# Mutating a minibinder against a Trm112p-domain protein

The target is a Trm112p-domain-containing protein from Agaricomycetes.

Target sequence: MVRLITHNILACHAKGCTSNNFPLQFQDVSIELREAEFNADFLRGFLPRLEWPALVGAARQLGDTSLPEEQPEMIDDEFLQKLHHVLLEIHVEEGAMVCPNCKHVYPISNGIPNMLLAEHEIG

Starting binder: NKKMQKLIKKLKIYLPILLEDLPAFDRIEVRAAEDDLGEILEFTAYANIDDEEEIEENRKQLPQKIRSILRKKYRFRVYFIHKGKIIARFIHN

Predicted complex (target, then binder):
């Protein structure tokens, strides 16, 4: 399932693509909103691992502007609820993710990103 | 070393996210290991279904998803386990 938490951890891995290969850019995507169980401890634990500018940029691309431009220092329940929704409840069902550097296309079908490369594309 | 331990802690958090798209596997472990060429990351993925075609489809994706989250070139290997036996191996040098 491609959610924004998924998008936040995936980079291009095509041969020779070693810089400017993250974040992947959504192209021609369809989304679905699906409720997920709220877990504050998980969110607090994951926050230090998030690439915040990539998350905000991706959320905006998918039509959600509720997250602040900069990661807040004080974490309250209102922020965690917004983070929960953006990170875990927006599902990309169809479309693609495209490398901003080499333009390699990673298709998404039925919510699953195809990260396979042809043998000559593997570095 | 401290860099490898930090990477493994990150991977343990990220790997369950990768498995959400690979329903044939319900658990993946990672550790630092060593072979003749030196330090290597070792992943062990456990299949939890009996459908051989679905296992095959899912296992082909896993090394590529691992590469996608490592973001740098690291040597790694993957053992794929089903019913306590190794059914496939992958190595990236």

Every structure and binding outcome here is computed, with none measured in the lab.

## Round 1: S68->H

Problem: Binder S68, in helix 2, hydrogen-bonds to the backbone of target A11 and packs against target H13. Does the S68->H variant hold on as well as the starting design, our first incumbent?

Solution: No, its predicted hold is far weaker, and no reliable pose emerges. Position 68 lies against the target's backbone, probably leaving too little room for a ring.

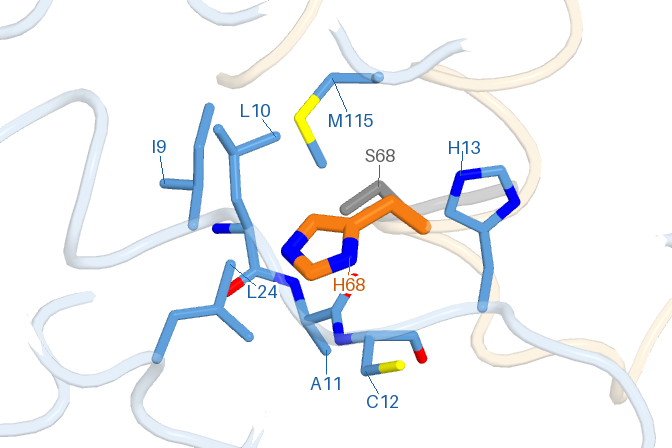
S68->H overlaid on the earlier pose near target A11 and H13, with the old side chain gray, the new one orange and target residues blue. Throughout, dashed lines are the polar contacts of just the one model drawn; only those that persist from model to model count as bonds in the text.

## Round 2: S68->Y

Problem: Does tyrosine in place of the same serine, beside target A11 and H13, reduce affinity?

Solution: Yes, predicted affinity falls sharply, with placement again uncertain. Tyrosine keeps a hydroxyl, but its bulk likely pushes the helix away.

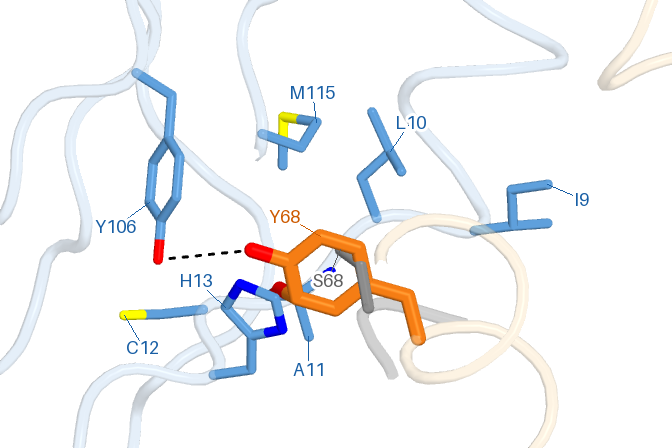
S68->Y near target A11, H13 and M115.

## Round 3: S68->P

Problem: How would proline at binder position 68, facing target A11, change engagement?

Solution: Modelled engagement weakens greatly, and no convincing complex forms. Proline is compact, but it lacks a backbone NH and may distort the helix. The starting design remains the incumbent.

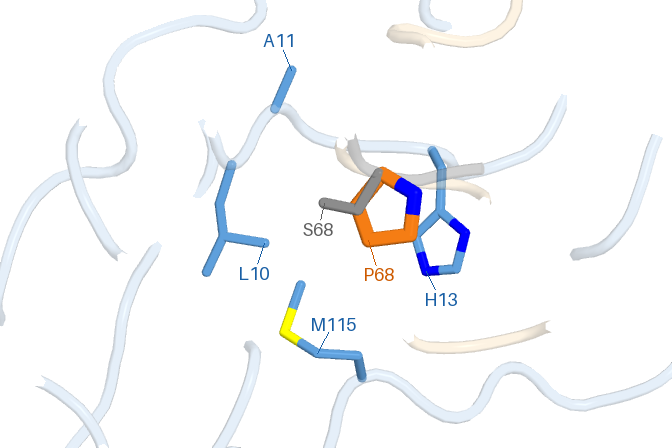
S68->P near target L10, A11 and H13.

## Round 4: E20->D and S68->A

Problem: Binder E20, in helix 1, forms a salt bridge with target R3, while binder S68 contacts target A11 and H13. Is a version with both mutations a better binder?

Solution: Yes, it is predicted to be better and becomes the incumbent. D20 keeps the salt bridge on a shorter side chain. A68 retains only the backbone-to-backbone hydrogen bond with target A11, so serine's hydroxyl appears dispensable. Neither mutation can be credited alone.

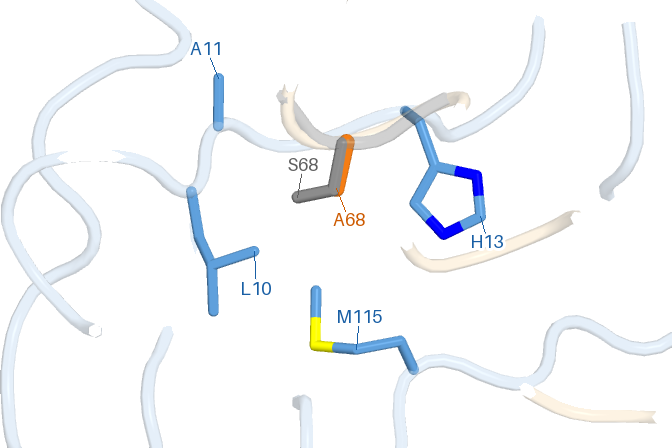
S68->A near target A11 and H13.

## Round 5: D21->Q

Problem: Binder D21, in helix 1, hydrogen-bonds to the backbone of target M1 and packs against target M1 and P113. Does the D21->Q variant hold on as well?

Solution: No, the computed hold is much poorer, without a dependable pose. Glutamine is longer and neutral, and either difference could spoil the fit at the start of the target chain.

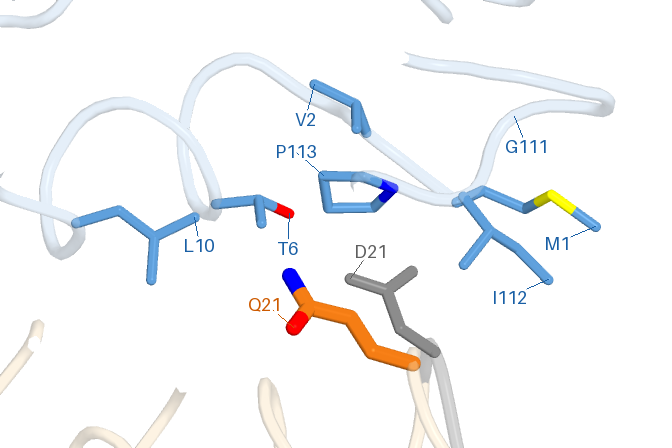
D21->Q overlaid on the earlier pose near target M1, I112 and P113.

## Round 6: Q64->H

Problem: Binder Q64, in helix 2, rests against target H13, M115 and L116. Does Q64->H reduce affinity?

Solution: No, it raises predicted affinity greatly and is carried forward. H64 keeps those neighbors, adds packing with target L117 and I122, and hydrogen-bonds to the L117 backbone. Its flat, polar ring plausibly covers this largely hydrophobic patch better than flexible glutamine.

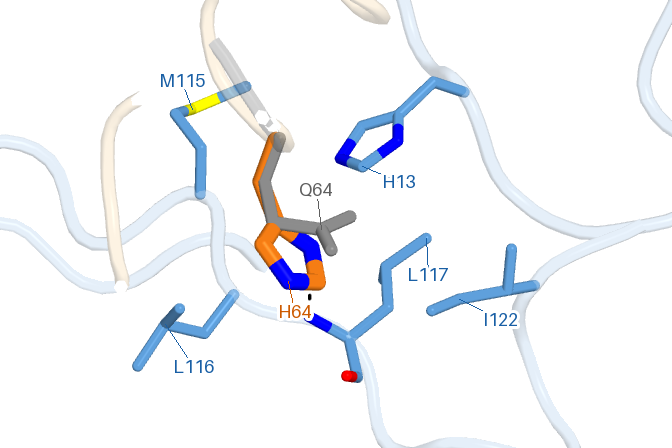
Q64->H among target H13, M115, L116, L117 and I122.

## Round 7: Y14->Q

Problem: Binder Y14, in helix 1, packs against target I9 and F46 and hydrogen-bonds to the backbone of target R49. How would Y14->Q change engagement?

Solution: Predicted engagement drops steeply. Q14 finds no lasting partner and the pose shifts, costing binder H64 its packing and binder R67 its hydrogen bonds with target H13. The aromatic ring seems to anchor the whole arrangement.

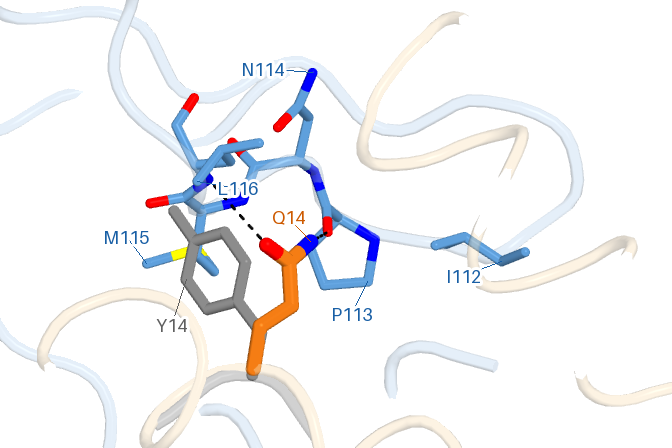
Y14->Q, with the old binder overlaid on the new pose, near target P113, N114 and M115.

## Round 8: I17->T and A68->I

Problem: Binder I17, in helix 1, nestles against target I5, T6, I9 and F46, and binder A68 bonds to the backbone of target A11. Does this pair of mutations improve on the incumbent?

Solution: No, the modelled binder is far poorer and cannot be placed reliably. Threonine brings polarity to a hydrophobic patch, while isoleucine may crowd position 68. Either could be responsible.

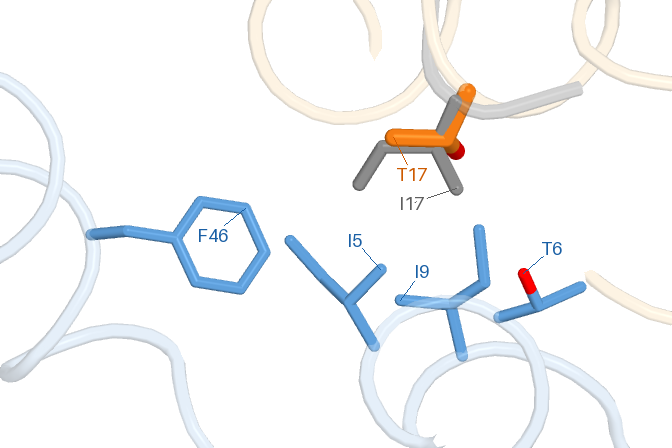
I17->T overlaid on the earlier pose near target I5, T6, I9 and F46.

## Round 9: N58->D and R67->K

Problem: In helix 2, binder N58 has no persistent target contact, while binder R67 packs against target H13 and hydrogen-bonds to its backbone and side chain. Does the double mutant hold on as well?

Solution: Yes, about as well in the prediction, so the incumbent stays. D58 also lacks a steady partner. K67 keeps the packing without the hydrogen bonds, suggesting that they contribute little.

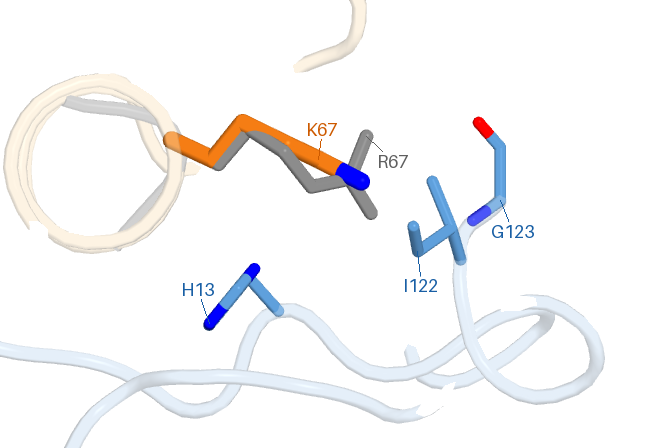
R67->K near target H13, I122 and G123.

## Round 10: D21->E and I69->A

Problem: Binder D21 bonds to the backbone of target M1 and touches target M1, I112 and P113. Binder I69, in helix 2, packs against target I9. Do these mutations reduce affinity?

Solution: Yes, computed affinity is far lower. E21 retains only target P113, and A69 merely grazes target I9 and L10, although binder A68 now meets L10. Both glutamate and glutamine may be too long for position 21, but lost packing at 69 could also explain this result.

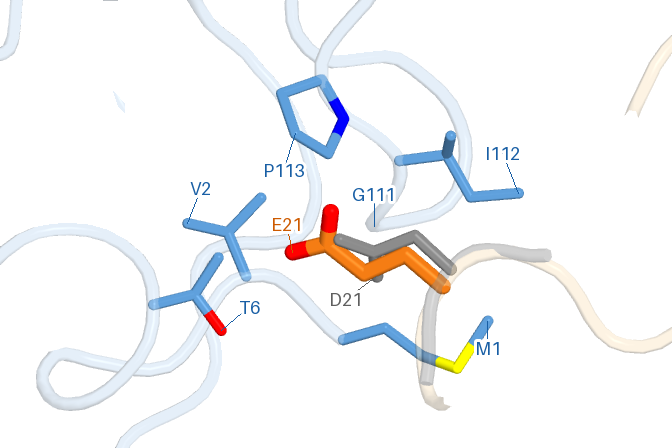
D21->E near target M1, I112 and P113.

## Round 11: Y14->V, H64->V and K73->T

Problem: Binder Y14 contacts target I9, F46 and R49, and binder H64 covers target H13, M115 to L117, and I122. Binder K73, in a loop, hydrogen-bonds to the backbone of target G123. How would these mutations change engagement?

Solution: They weaken predicted engagement severely, leaving no credible pose. Short, branched side chains probably cannot reach the same partners, though the individual effects are inseparable.

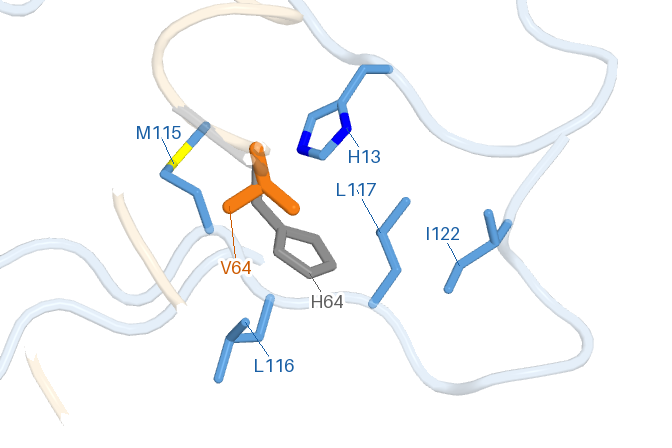
H64->V near target H13, M115, L117 and I122.

## Round 12: I13->L, N48->G and H92->Y

Problem: Binder I13, in helix 1, packs against target F46 and R49. Binder N48, in a loop, makes no steady contact, and binder H92, in strand 4, just brushes target I122. Is this version a better binder?

Solution: Yes, the prediction favors it, and it becomes the incumbent. L13 keeps only target R49, G48 has no regular partner, and Y92 hydrogen-bonds to the backbone of target G123. Tyrosine's longer reach may help, but no mutation is isolated here.

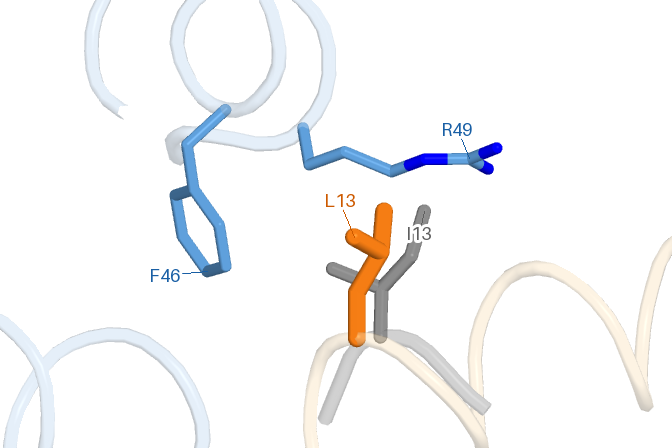
I13->L beside target F46 and R49.

## Round 13: D20->E, K60->Y and A68->L

Problem: Binder D20 pairs with target R3 and bonds to the backbone of target M1. Binder K60, in helix 2, skims target L116, and binder A68 bonds to target A11. Does the triple mutant hold on as well?

Solution: No, its modelled hold is far weaker and its position unresolved. Glutamate already served at 20 in the starting design, so suspicion falls on the bulkier replacements, especially leucine at 68.

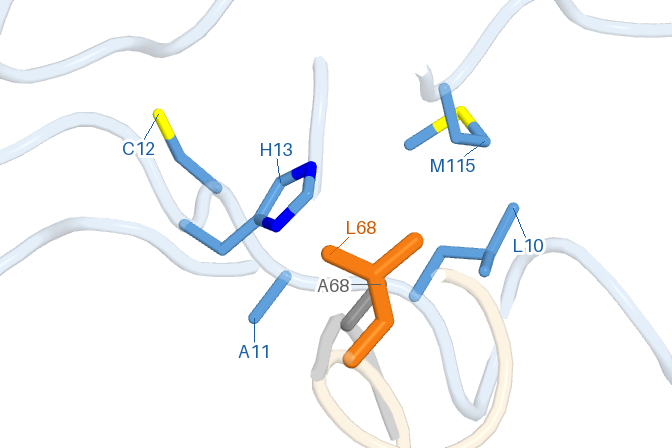
A68->L near target L10, A11 and H13.

## Round 14: D20->Q, R67->E and I69->L

Problem: Binder D20 contacts target M1 and R3, binder R67 engages target H13, and binder I69 leans on target I9. Do these mutations reduce affinity?

Solution: Yes, expected affinity plunges, with no trustworthy pose. Glutamine cannot form the salt bridge, glutamate reverses the charge at 67, and leucine reshapes the packing at 69. Any of these could contribute.

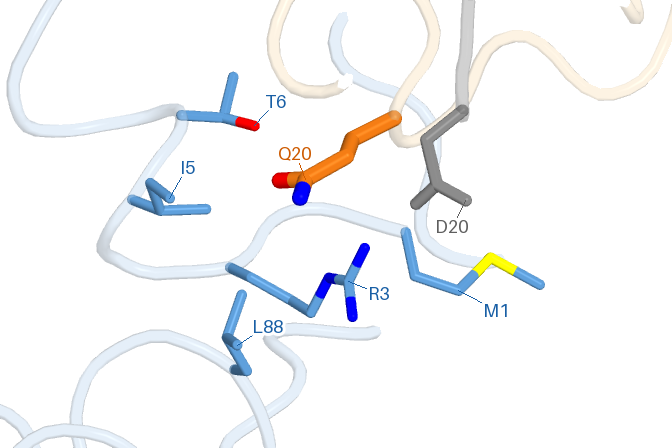
D20->Q near target M1 and R3.

## Round 15: D20->G and Y92->L

Problem: Binder D20 contacts target M1 and R3, while binder Y92 bonds to the backbone of target G123. How would these mutations change engagement?

Solution: Predicted engagement weakens. G20 keeps the backbone bond to target M1 but loses the salt bridge, and L92 has no stable contact. Binder R67 trades its hydrogen bonds with target H13 for one with G123, amid other rearrangements. Losing either polar side chain could account for the decline.

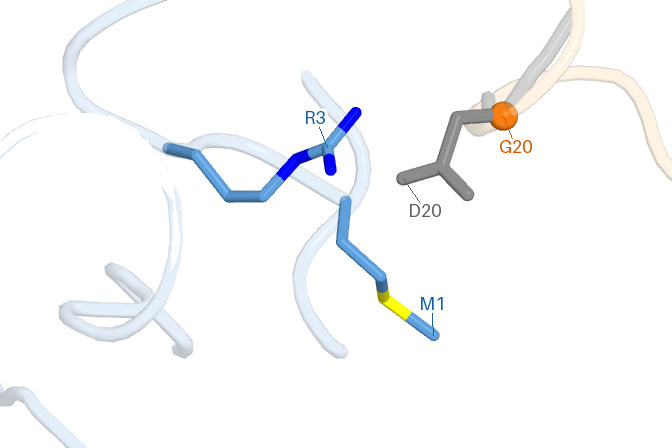
D20->G beside target M1 and R3.

## Round 16: K65->F

Problem: Binder K65, in helix 2, hydrogen-bonds to the backbone of target P113 and packs against target M115. Is the K65->F version a better binder?

Solution: No, the two are predicted to be on par, and the incumbent stays. F65 packs against both residues, perhaps offsetting the lost hydrogen bond.

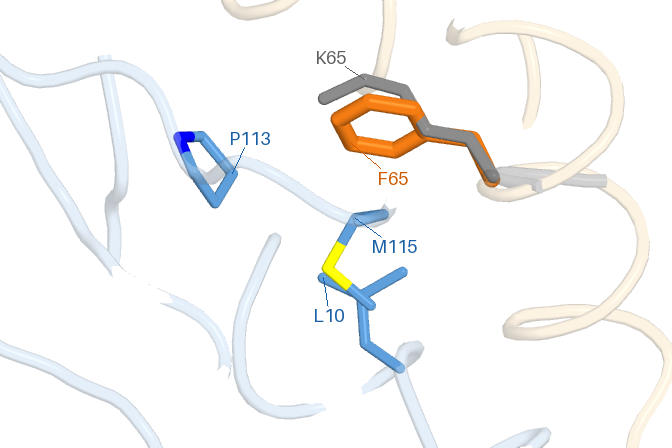
K65->F near target P113 and M115.

## Round 17: A68->L

Problem: Binder A68 shares a backbone hydrogen bond with target A11. With A68->L alone, does the binder hold on as well?

Solution: No, the predicted hold is far weaker, and no clear pose is found. Leucine suits helices, so crowding is the likely cause. This mutation alone is enough to explain round 13.

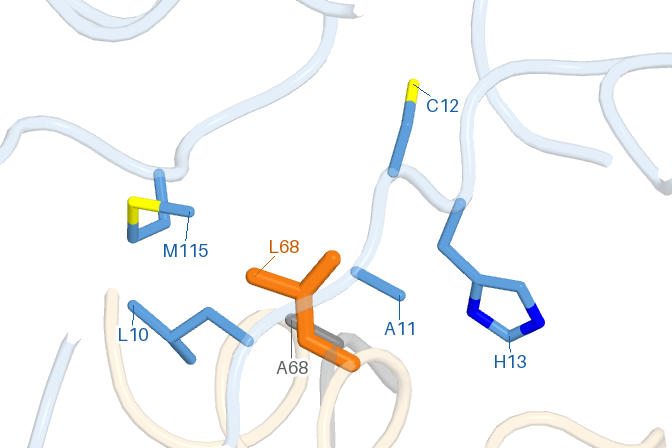
A68->L near target A11, H13 and M115.

## The final design

The best design overall comes from round 12 and carries I13->L, E20->D, N48->G, Q64->H, S68->A and H92->Y. It is predicted to bind far better than the start, with a confidently modelled interface.

Final binder: NKKMQKLIKKLKLYLPILLDDLPAFDRIEVRAAEDDLGEILEFTAYAGIDDEEEIEENRKQLPHKIRAILRKKYRFRVYFIHKGKIIARFIYN

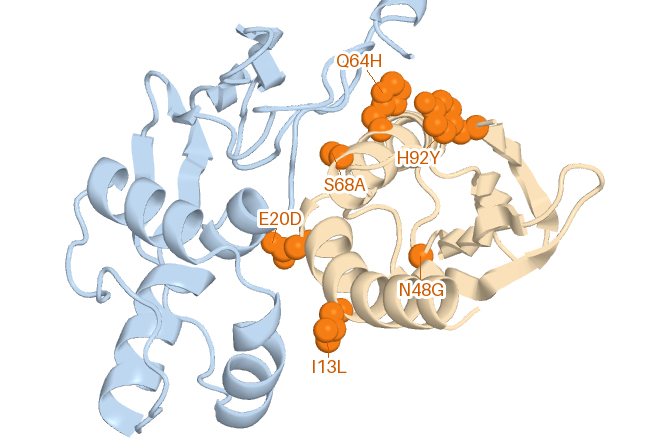
The final complex, with the target pale blue, the binder pale orange and side chains that differ from the start as orange spheres.

## What this target wants

On binder helix 1, the predictions favor aromatic Y14 and hydrophobic I17 against target I9 and F46, an acidic residue at 20 facing target R3, and short, acidic D21 beside target M1.

On helix 2, they favor histidine at 64 over the target's M115 to L117 stretch, a very small residue at 68 against target A11, and retaining I69 against target I9. Position 65 accepts lysine or phenylalanine, and 67 appears to accept arginine or lysine. Binder Y92 may help by reaching target G123. Binder Q61, bonded to target N114 and M115, and binder R71, paired with target E51, also support the modelled interface but remain untested.

Above all, the predictions argue against bulk or proline at 68, losing the ring at 14, and lengthening the side chain at 21.